# Side-chain swaps in a nanobody against a Flavobacteriaceae tRNA and rRNA cytosine-C5-methylase

Target methylase (possibly a single domain): MRFHHNLVQATVDALHNIFNDGKYADQAIQKILKRDTRWGSRDRGFIAETTYDIVRYKRLYAEIANVHEPFKPVDLWRMTAVWIVLKGHAVLHGKNITILLNDVLKVDLMS

Starting nanobody: QVQLVESGGGLVQVGGSLRLSCVVSGSDFRYPLIGWYRQAPGKRREMVADIIGPRITNYAGSVKGRFTISRDNAKKTSYLQMNNVKPEDTGVYYCRLSSYGDYWGQGTQVTVSS

Here is the predicted structure of the unmutated complex.
Amino acid sequence: MRFHHNLVQATVDALHNIFNDGKYADQAIQKILKRDTRWGSRDRGFIAETTYDIVRYKRLYAEIANVHEPFKPVDLWRMTAVWIVLKGHAVLHGKNITILLNDVLKVDLMS
Amino acid sequence: QVQLVESGGGLVQVGGSLRLSCVVSGSDFRYPLIGWYRQAPGKRREMVADIIGPRITNYAGSVKGRFTISRDNAKKTSYLQMNNVKPEDTGVYYCRLSSYGDYWGQGTQVTVSS
């Protein structure tokens, strides 16, 4: 599965709606998935899985990302990057995601 | 290792009902997208329905109102309830787990007869 900037941005937007606007996760994800009809099941699966897991383990991802509520967009990007690093060892691909994670987290993911 | 096994296919008369099952092993079934696809001879595989989380469902127009997708996380199973089946519902039905990876089952044959 390849990761694209737009899928991470969609996840960040869903998380913003949930954490900052108080939307239920199902509602926020459903709304975000209407944004782009070109997204196939891999893309929709990524957005949903990242969003649900970060919501479920919010304190864990915030602590690892060293961010605090209320979350700014960059904080949510960092939390999503943490998810990709922790969950992505089998499927982490996309050079764009690796470059983003290095920029946001100041770590080299290619080691 | 993720494995998907479909069951419940068979012969069903026009207007009848059939329930397909997809048992998933080797993954966290709780949040991944799970979908049902079908392929008739000589045609491309097409999406029939999918479900994200507990309630986010999506259906092909040709089956909306007749088919219902569901999941039981305790049994790691997705169901496709097929009601009021038509001849054009004939084909091999596959489940697909679109999570961090992308996984397909081997398929189960559904044949609709008059």
């Amino acid at each position: 599965m390849r990761f694209h900037h737009n899928l991470v941005q969609a996840t960040v937007d869903a998380l913003h709606n949930i954490f900052n606007d108080g939307k239920y996760a199902d509602q926020a994800i459903q709304k975000i998935l209407k944004r782009d009809t070109r997204w196939g099941s891999r893309d929709r699966g990524f957005i949903a899985e990242t969003t649900y897991d970060i919501v479920r383990y919010k304190r864990l991802y915030a602590e690892i990302a060293n961010v605090h509520e209320p979350f700014k967009p960059v904080d949510l990007w960092r939390m999503t990057a943490v998810w990709i690093v922790l969950k992505g060892h089998a499927v982490l691909h996309g050079k764009n995601i690796t470059i983003l994670l290095n920029d946001v987290l100041k770590v080299d993911l290619m080691s | 290792q993720v494995q998907l096994v479909e069951s419940g296919g068979g012969l069903v008369q026009v207007g009848g009902s059939l329930r397909l099952s997809c048992v998933v092993s080797g993954s966290d079934f709780r949040y991944p997208l799970i979908g049902w696809y079908r392929q008739a001879p000589g045609k491309r595989r097409e999406m029939v329905a999918d479900i994200i989380g507990p309630r986010i469902t999506n259906y092909a127009g040709s089956v909306k109102g007749r088919f219902t997708i569901s999941r039981d996380n305790a049994k790691k199973t997705s169901y496709l309830q097929m009601n009021n089946v038509k001849p054009e519902d004939t084909g091999v039905y596959y489940c697909r787990l679109s999570s961090y990876g992308d996984y397909w089952g081997q398929g189960t044959q559904v044949t609709v007869s008059s």

The site was mostly helical. It included the target's acidic Asp26 and Glu49, basic Arg42, Arg44, Arg56 and Lys87, and uncharged Ile29, Gln30, Ser41, Gly45, Ala48, Tyr52 and Trp83. The nanobody faced it with all three CDR loops.

Numbering runs sequentially along each chain, not by an antibody scheme. Every swap was made in the nanobody's parent sequence, meaning the best design up to that point. All structures and effects here were predicted by a model, and real binding may differ.

## 1. Ser99→Phe

Ser99, in CDR3, made a hydrogen bond to the target's Glu49. Swapping it for Phe was predicted to diminish binding greatly, and the model could not place the mutant reliably. A large nonpolar ring probably fitted poorly beside that carboxylate.

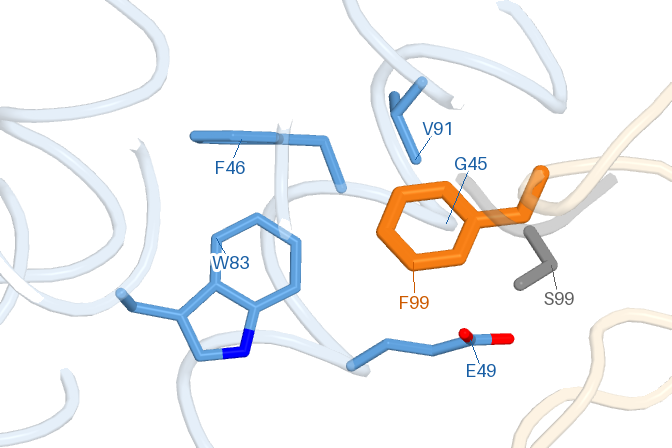
Ser99→Phe near target Gly45, Phe46 and Glu49, with the old side chain gray, the new one orange and target residues blue. Each close-up shows one of several predicted models, with close polar atoms joined by dashes; some don't hold up in repeat predictions, and the text doesn't count them.

## 2. Leu33→Ser, Ser98→Gly and Ser99→Tyr

Leu33, in CDR1, lay against target Ser41 and Arg44. In CDR3, Ser98 and Ser99 hydrogen-bonded to target Ser41 and Glu49, respectively. Predicted binding was far weaker after the three swaps, with no dependable pose. Lost packing, lost hydrogen bonds or the ring at 99 could each have contributed.

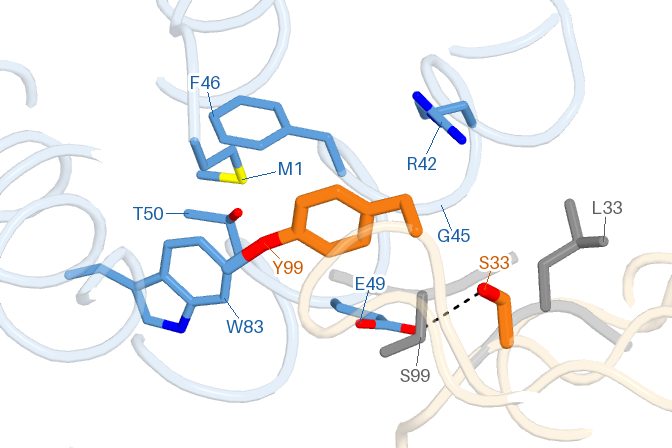
Ser99→Tyr and Leu33→Ser, with target Arg42, Gly45 and Glu49.

## 3. Ser98→Gln and Asp102→Glu

Both swaps lengthened CDR3 side chains: Ser98 touched target Ser41, and Asp102 formed a salt bridge with target Arg42. The pair was expected to enhance affinity, and this mutant became the parent sequence.

Gln98 packed against target Arg42 and Gly45 and hydrogen-bonded to the Arg42 backbone, while Glu102 kept the salt bridge. The binder's Asp28 also paired with target Arg56, and its framework Tyr37 bonded to Ser41, although Ser99 lost its bond to Glu49. Greater reach may have seated the loop better, but the two swaps were not separated here.

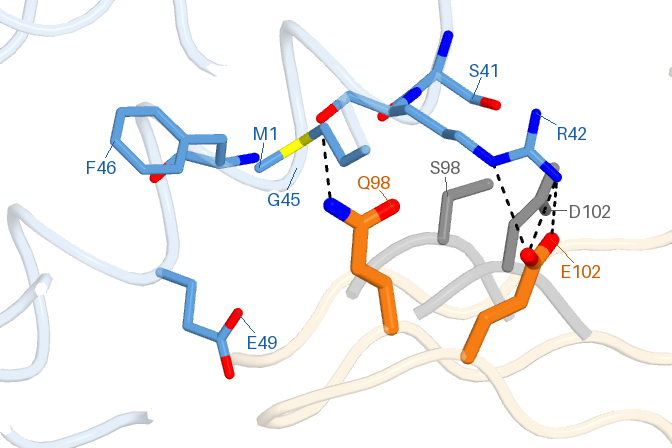
Ser98→Gln and Asp102→Glu, with target Ser41, Arg42 and Gly45.

## 4. Asp50→Trp

Asp50, in CDR2, formed a salt bridge with target Arg44. Trp in its place was predicted to destabilize the complex severely, and no convincing arrangement emerged. The indole removed the negative charge and added bulk, either of which might explain this.

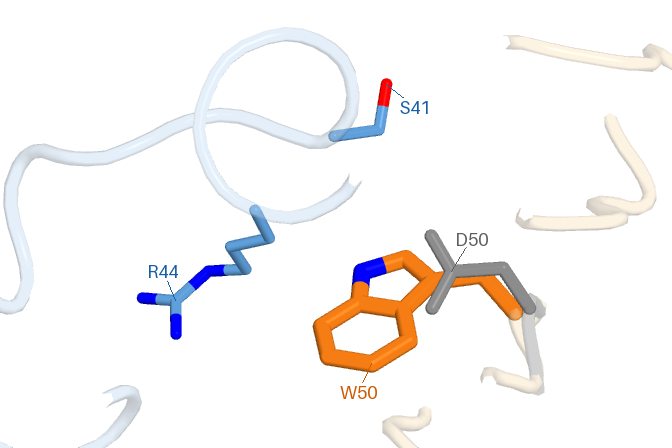
Asp50→Trp beside target Ser41 and Arg44.

## 5. Tyr31→Ile

Tyr31, in CDR1, rested against target Tyr52. With Ile there, predicted binding was sharply reduced and the binder's position became uncertain. A shorter, branched side chain may have been a poor substitute for ring-to-ring packing in this parent sequence.

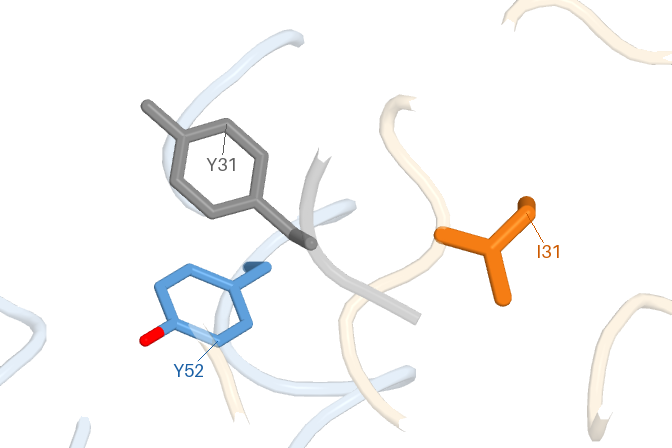
Tyr31→Ile near target Tyr52, with the mutant laid onto the earlier design's pose.

## 6. Tyr31→Leu, Asp50→Gln and Asn58→Tyr

Tyr31 contacted target Tyr52, while Asp50 and Asn58, both in CDR2, met target Arg44 through a salt bridge and packing, respectively. Together the swaps were expected to reduce affinity greatly.

Leu31 only grazed target Asp53. Gln50 hydrogen-bonded to target Arg44 and the Ser41 backbone, and Tyr58 lay against Arg44. Neutral hydrogen bonds may not have made up for the lost charge pair and aromatic contact, though no single swap could be blamed.

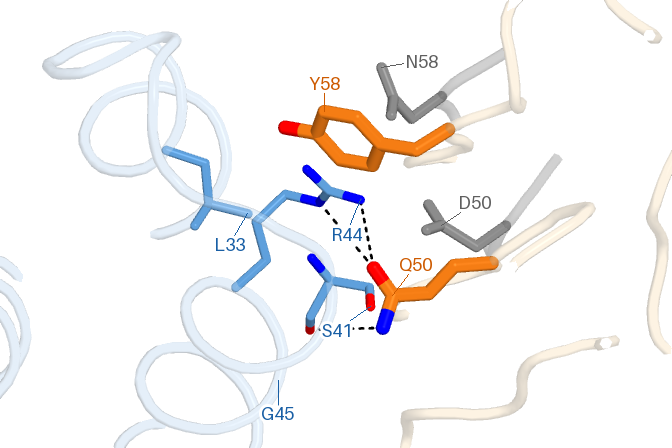
Asp50→Gln and Asn58→Tyr, with target Ser41 and Arg44.

## 7. Gln98→Ser

This swap restored the original Ser while keeping Glu102. Gln98 had touched target Arg42 and Gly45 and bonded to the Arg42 backbone. Predicted binding was much weaker. Ser98 scarcely reached target Gly45 and Glu49, suggesting that Gln's length mattered, at least alongside Glu102.

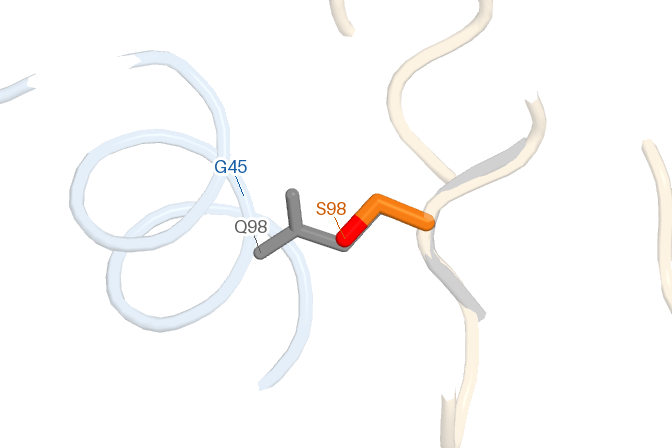
Gln98→Ser near target Gly45, with the old binder laid onto the new pose.

## 8. Leu33→Thr

The binder's Leu33 now sat against target Ser41 and Gly45. Thr was predicted to diminish binding substantially, leaving the docking unresolved. Glycine leaves room on a helix surface, which Leu probably filled better than the shorter, more polar Thr.

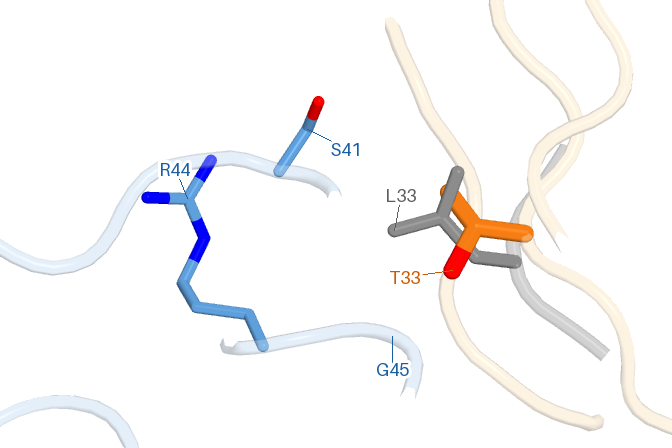
Leu33→Thr, with target Ser41, Arg44 and Gly45.

## 9. Asp50→Asn

Asn kept the size of Asp50 but removed the charge that paired with target Arg44. The expected result was a steep drop in affinity, without a trustworthy pose. Since the shape hardly changed, charge was the likely requirement.

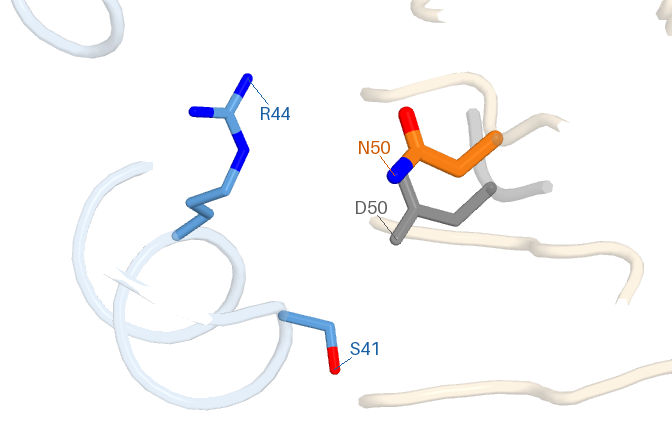
Asp50→Asn beside target Ser41 and Arg44.

## 10. Tyr31→Asp, Asp50→Asn and Ile52→Leu

Tyr31 touched target Tyr52, Asp50 paired with target Arg44, and Ile52, in CDR2, packed against Arg44 and Ala48. The combination was predicted to destabilize the complex strongly, and the model found no reliable fit. Asn50 alone had done the same, so little could be learned about the other swaps.

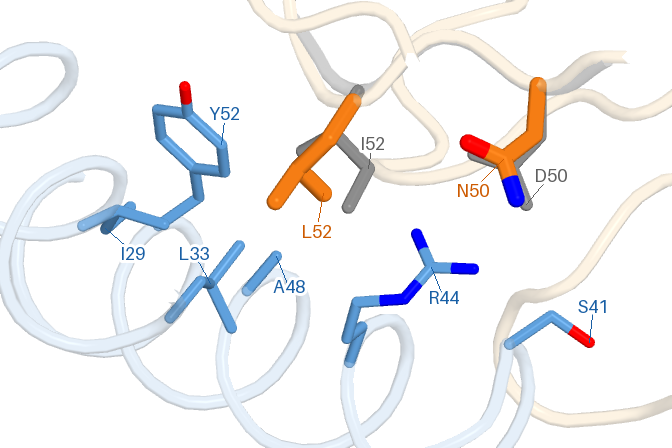
Ile52→Leu and Asp50→Asn near target Arg44 and Ala48, with the mutant laid onto the earlier design's pose.

## 11. Gln98→Ser and Ser99→Tyr

Gln98 lay against target Arg42 and Gly45, whereas Ser99 only brushed target Glu49. Predicted binding fell far below that of the parent sequence, and the placement was unclear. Ser98 was already costly alone, and the ring at 99 did not rescue it.

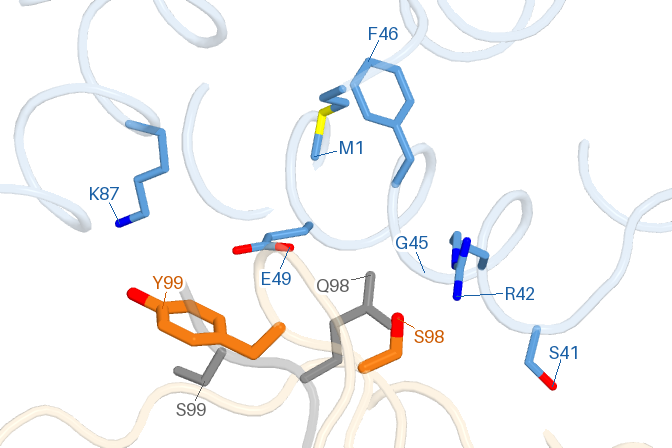
Gln98→Ser and Ser99→Tyr, with target Arg42, Gly45 and Glu49.

## 12. Leu33→Trp and Asp50→Gln

These swaps altered Leu33's packing against target Ser41 and Gly45 and Asp50's salt bridge to Arg44. Affinity was expected to be greatly reduced, with no settled binding mode. Trp may have crowded the helix, but losing the charge at 50 could have been enough.

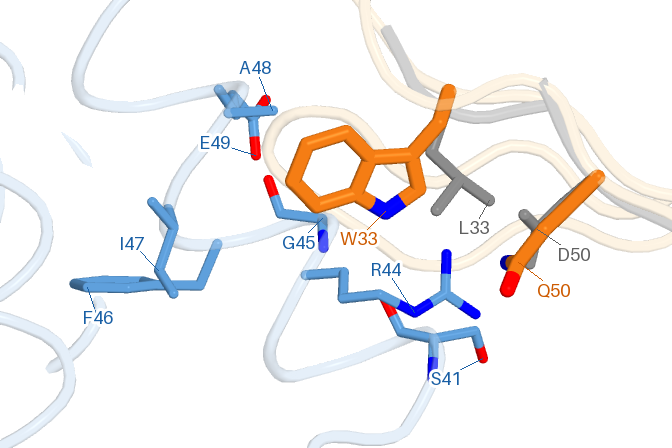
Leu33→Trp and Asp50→Gln near target Ser41, Arg44 and Gly45, with the mutant laid onto the earlier design's pose.

## 13. Tyr100→His

Tyr100, in CDR3, packed against target Glu49, Trp83 and Lys87. It also hydrogen-bonded to target Asp53 and, through its backbone, to Glu49. His was predicted to diminish binding, though less severely than the earlier setbacks.

His100 retained only the Lys87 contact, while the binder's Arg96 gained a bond to target Ser41. Losing both packing and hydrogen bonds, including the backbone one, plausibly explained the decline.

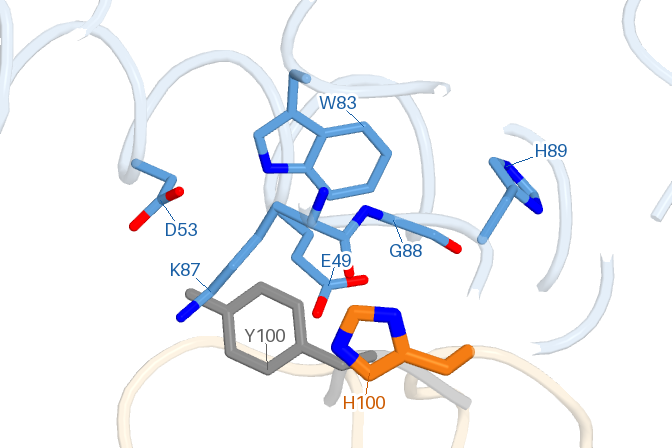
Tyr100→His, with target Glu49, Asp53, Trp83 and Lys87.

## 14. Asp50→Ser

A small hydroxyl side chain replaced the acid facing target Arg44. Predicted binding was drastically weaker, and the mutant could not be positioned with confidence. As with Asn, polarity without charge appeared insufficient.

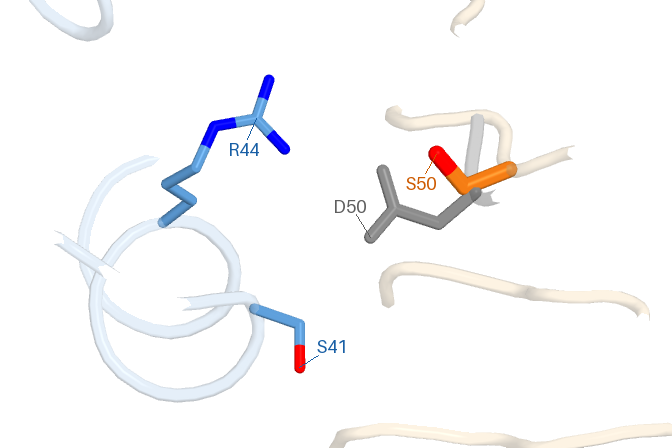
Asp50→Ser beside target Ser41 and Arg44.

## 15. Gly53→Ser

Gly53, in CDR2, made only glancing contact with target Tyr52. Ser was predicted to stabilize the complex, and the mutant became the new parent sequence.

Its hydroxyl bonded to target Asp26, and the binder's Tyr31 gained contacts with target Glu49, Asp53 and Arg56. The Asp28 salt bridge and Gln98's bond to the target backbone were lost. A small donor beside a carboxylate probably helped, and replacing Gly may also have steadied the loop.

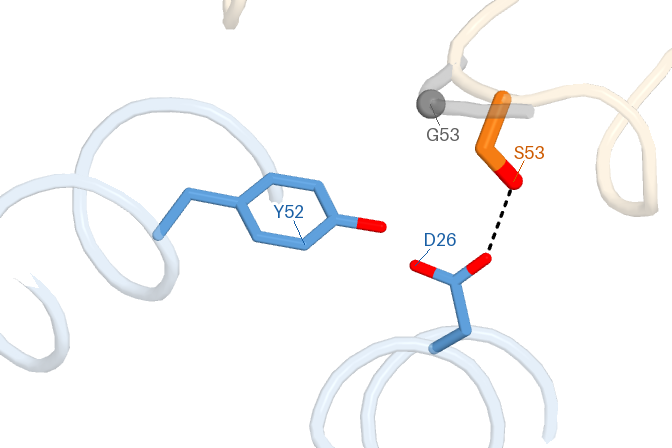
Gly53→Ser, with target Asp26 and Tyr52.

## 16. Asp50→Glu and Arg96→Pro

Asp50 paired with target Arg44, and Arg96, in CDR3, hydrogen-bonded to target Ser41. This mutant was expected to lose a great deal of affinity.

Glu50 kept the salt bridge and Pro96 touched Ser41, but the binder shifted, and its Tyr31 left target Glu49, Tyr52 and Asp53. The longer acid may have displaced the binder, or proline may have distorted the base of CDR3.

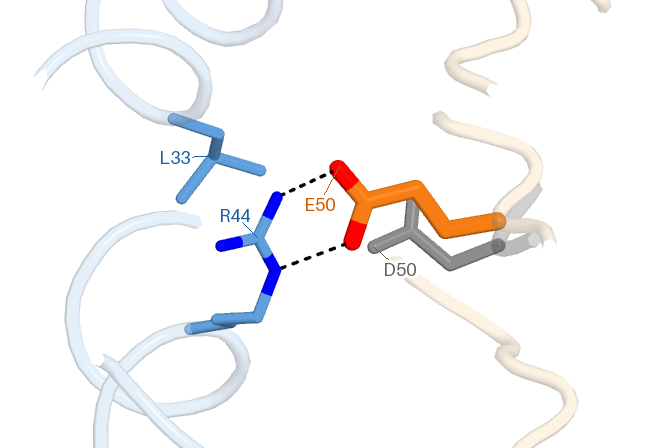
Asp50→Glu near target Leu33 and Arg44, with the old binder laid onto the new pose.

## 17. Asn58→Tyr, Ser99→Lys and Tyr100→Ala

Asn58 lightly touched target Arg44, Ser99 again bonded to target Glu49, and Tyr100 packed against target Trp83, Lys87 and Gly88. Predicted binding was improved, and all three swaps were kept.

Tyr58 lay against Arg44, Lys99 hardly touched Glu49, and Ala100 bonded to Glu49 through its backbone. The binder's Pro32 settled against target Ala48, Glu49 and Tyr52 as Tyr31 lost its contacts there. Tyr suits arginine's flat guanidinium group, and Ala made the kind of backbone bond that His100 had lacked. Still, the contacts did not fully explain the gain, and no swap was tested alone.

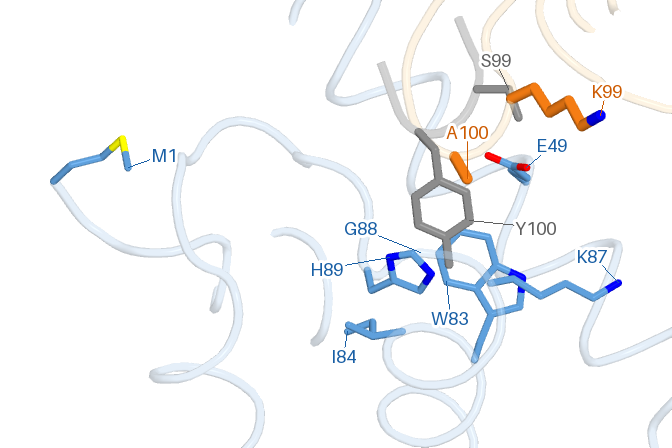
Tyr100→Ala and Ser99→Lys, with target Glu49, Trp83 and Lys87.

## The resulting design

Mutant 17 was the best overall, carrying Gly53→Ser, Asn58→Tyr, Ser98→Gln, Ser99→Lys, Tyr100→Ala and Asp102→Glu. Its predicted binding was far stronger than the starting nanobody's, although the modelled interface was only moderately certain.

Final nanobody: QVQLVESGGGLVQVGGSLRLSCVVSGSDFRYPLIGWYRQAPGKRREMVADIISPRITYYAGSVKGRFTISRDNAKKTSYLQMNNVKPEDTGVYYCRLQKAGEYWGQGTQVTVSS

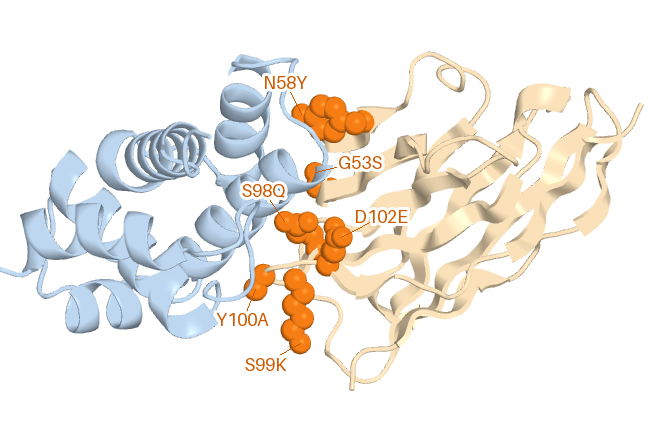
The final complex, with the target pale blue, the binder pale orange and side chains that differ from the start as orange spheres.

## What this target wants

The predictions favored a binder centered on the target helix running from Ser41 to Tyr52. They called for Asp at binder position 50 opposite target Arg44, Leu at 33 and the long, polar Gln at 98 over Gly45, and a small hydrogen-bond donor at 53 facing Asp26. An acid at 102 paired with target Arg42 in every parent sequence, and the binder's Ile52 and Ile56 supplied nonpolar packing near target Ala48 and Ile29.

Tyr58, Lys99 and Ala100 were favored only as a set, which showed that a large ring at 100 was not essential. The predictions argued against neutral residues at 50, shorter side chains at 33 or 98, aromatic rings at 99, and His at 100. Replacing Tyr31 was also disfavored wherever it was tried, although Pro32 ultimately took over its contact with target Tyr52.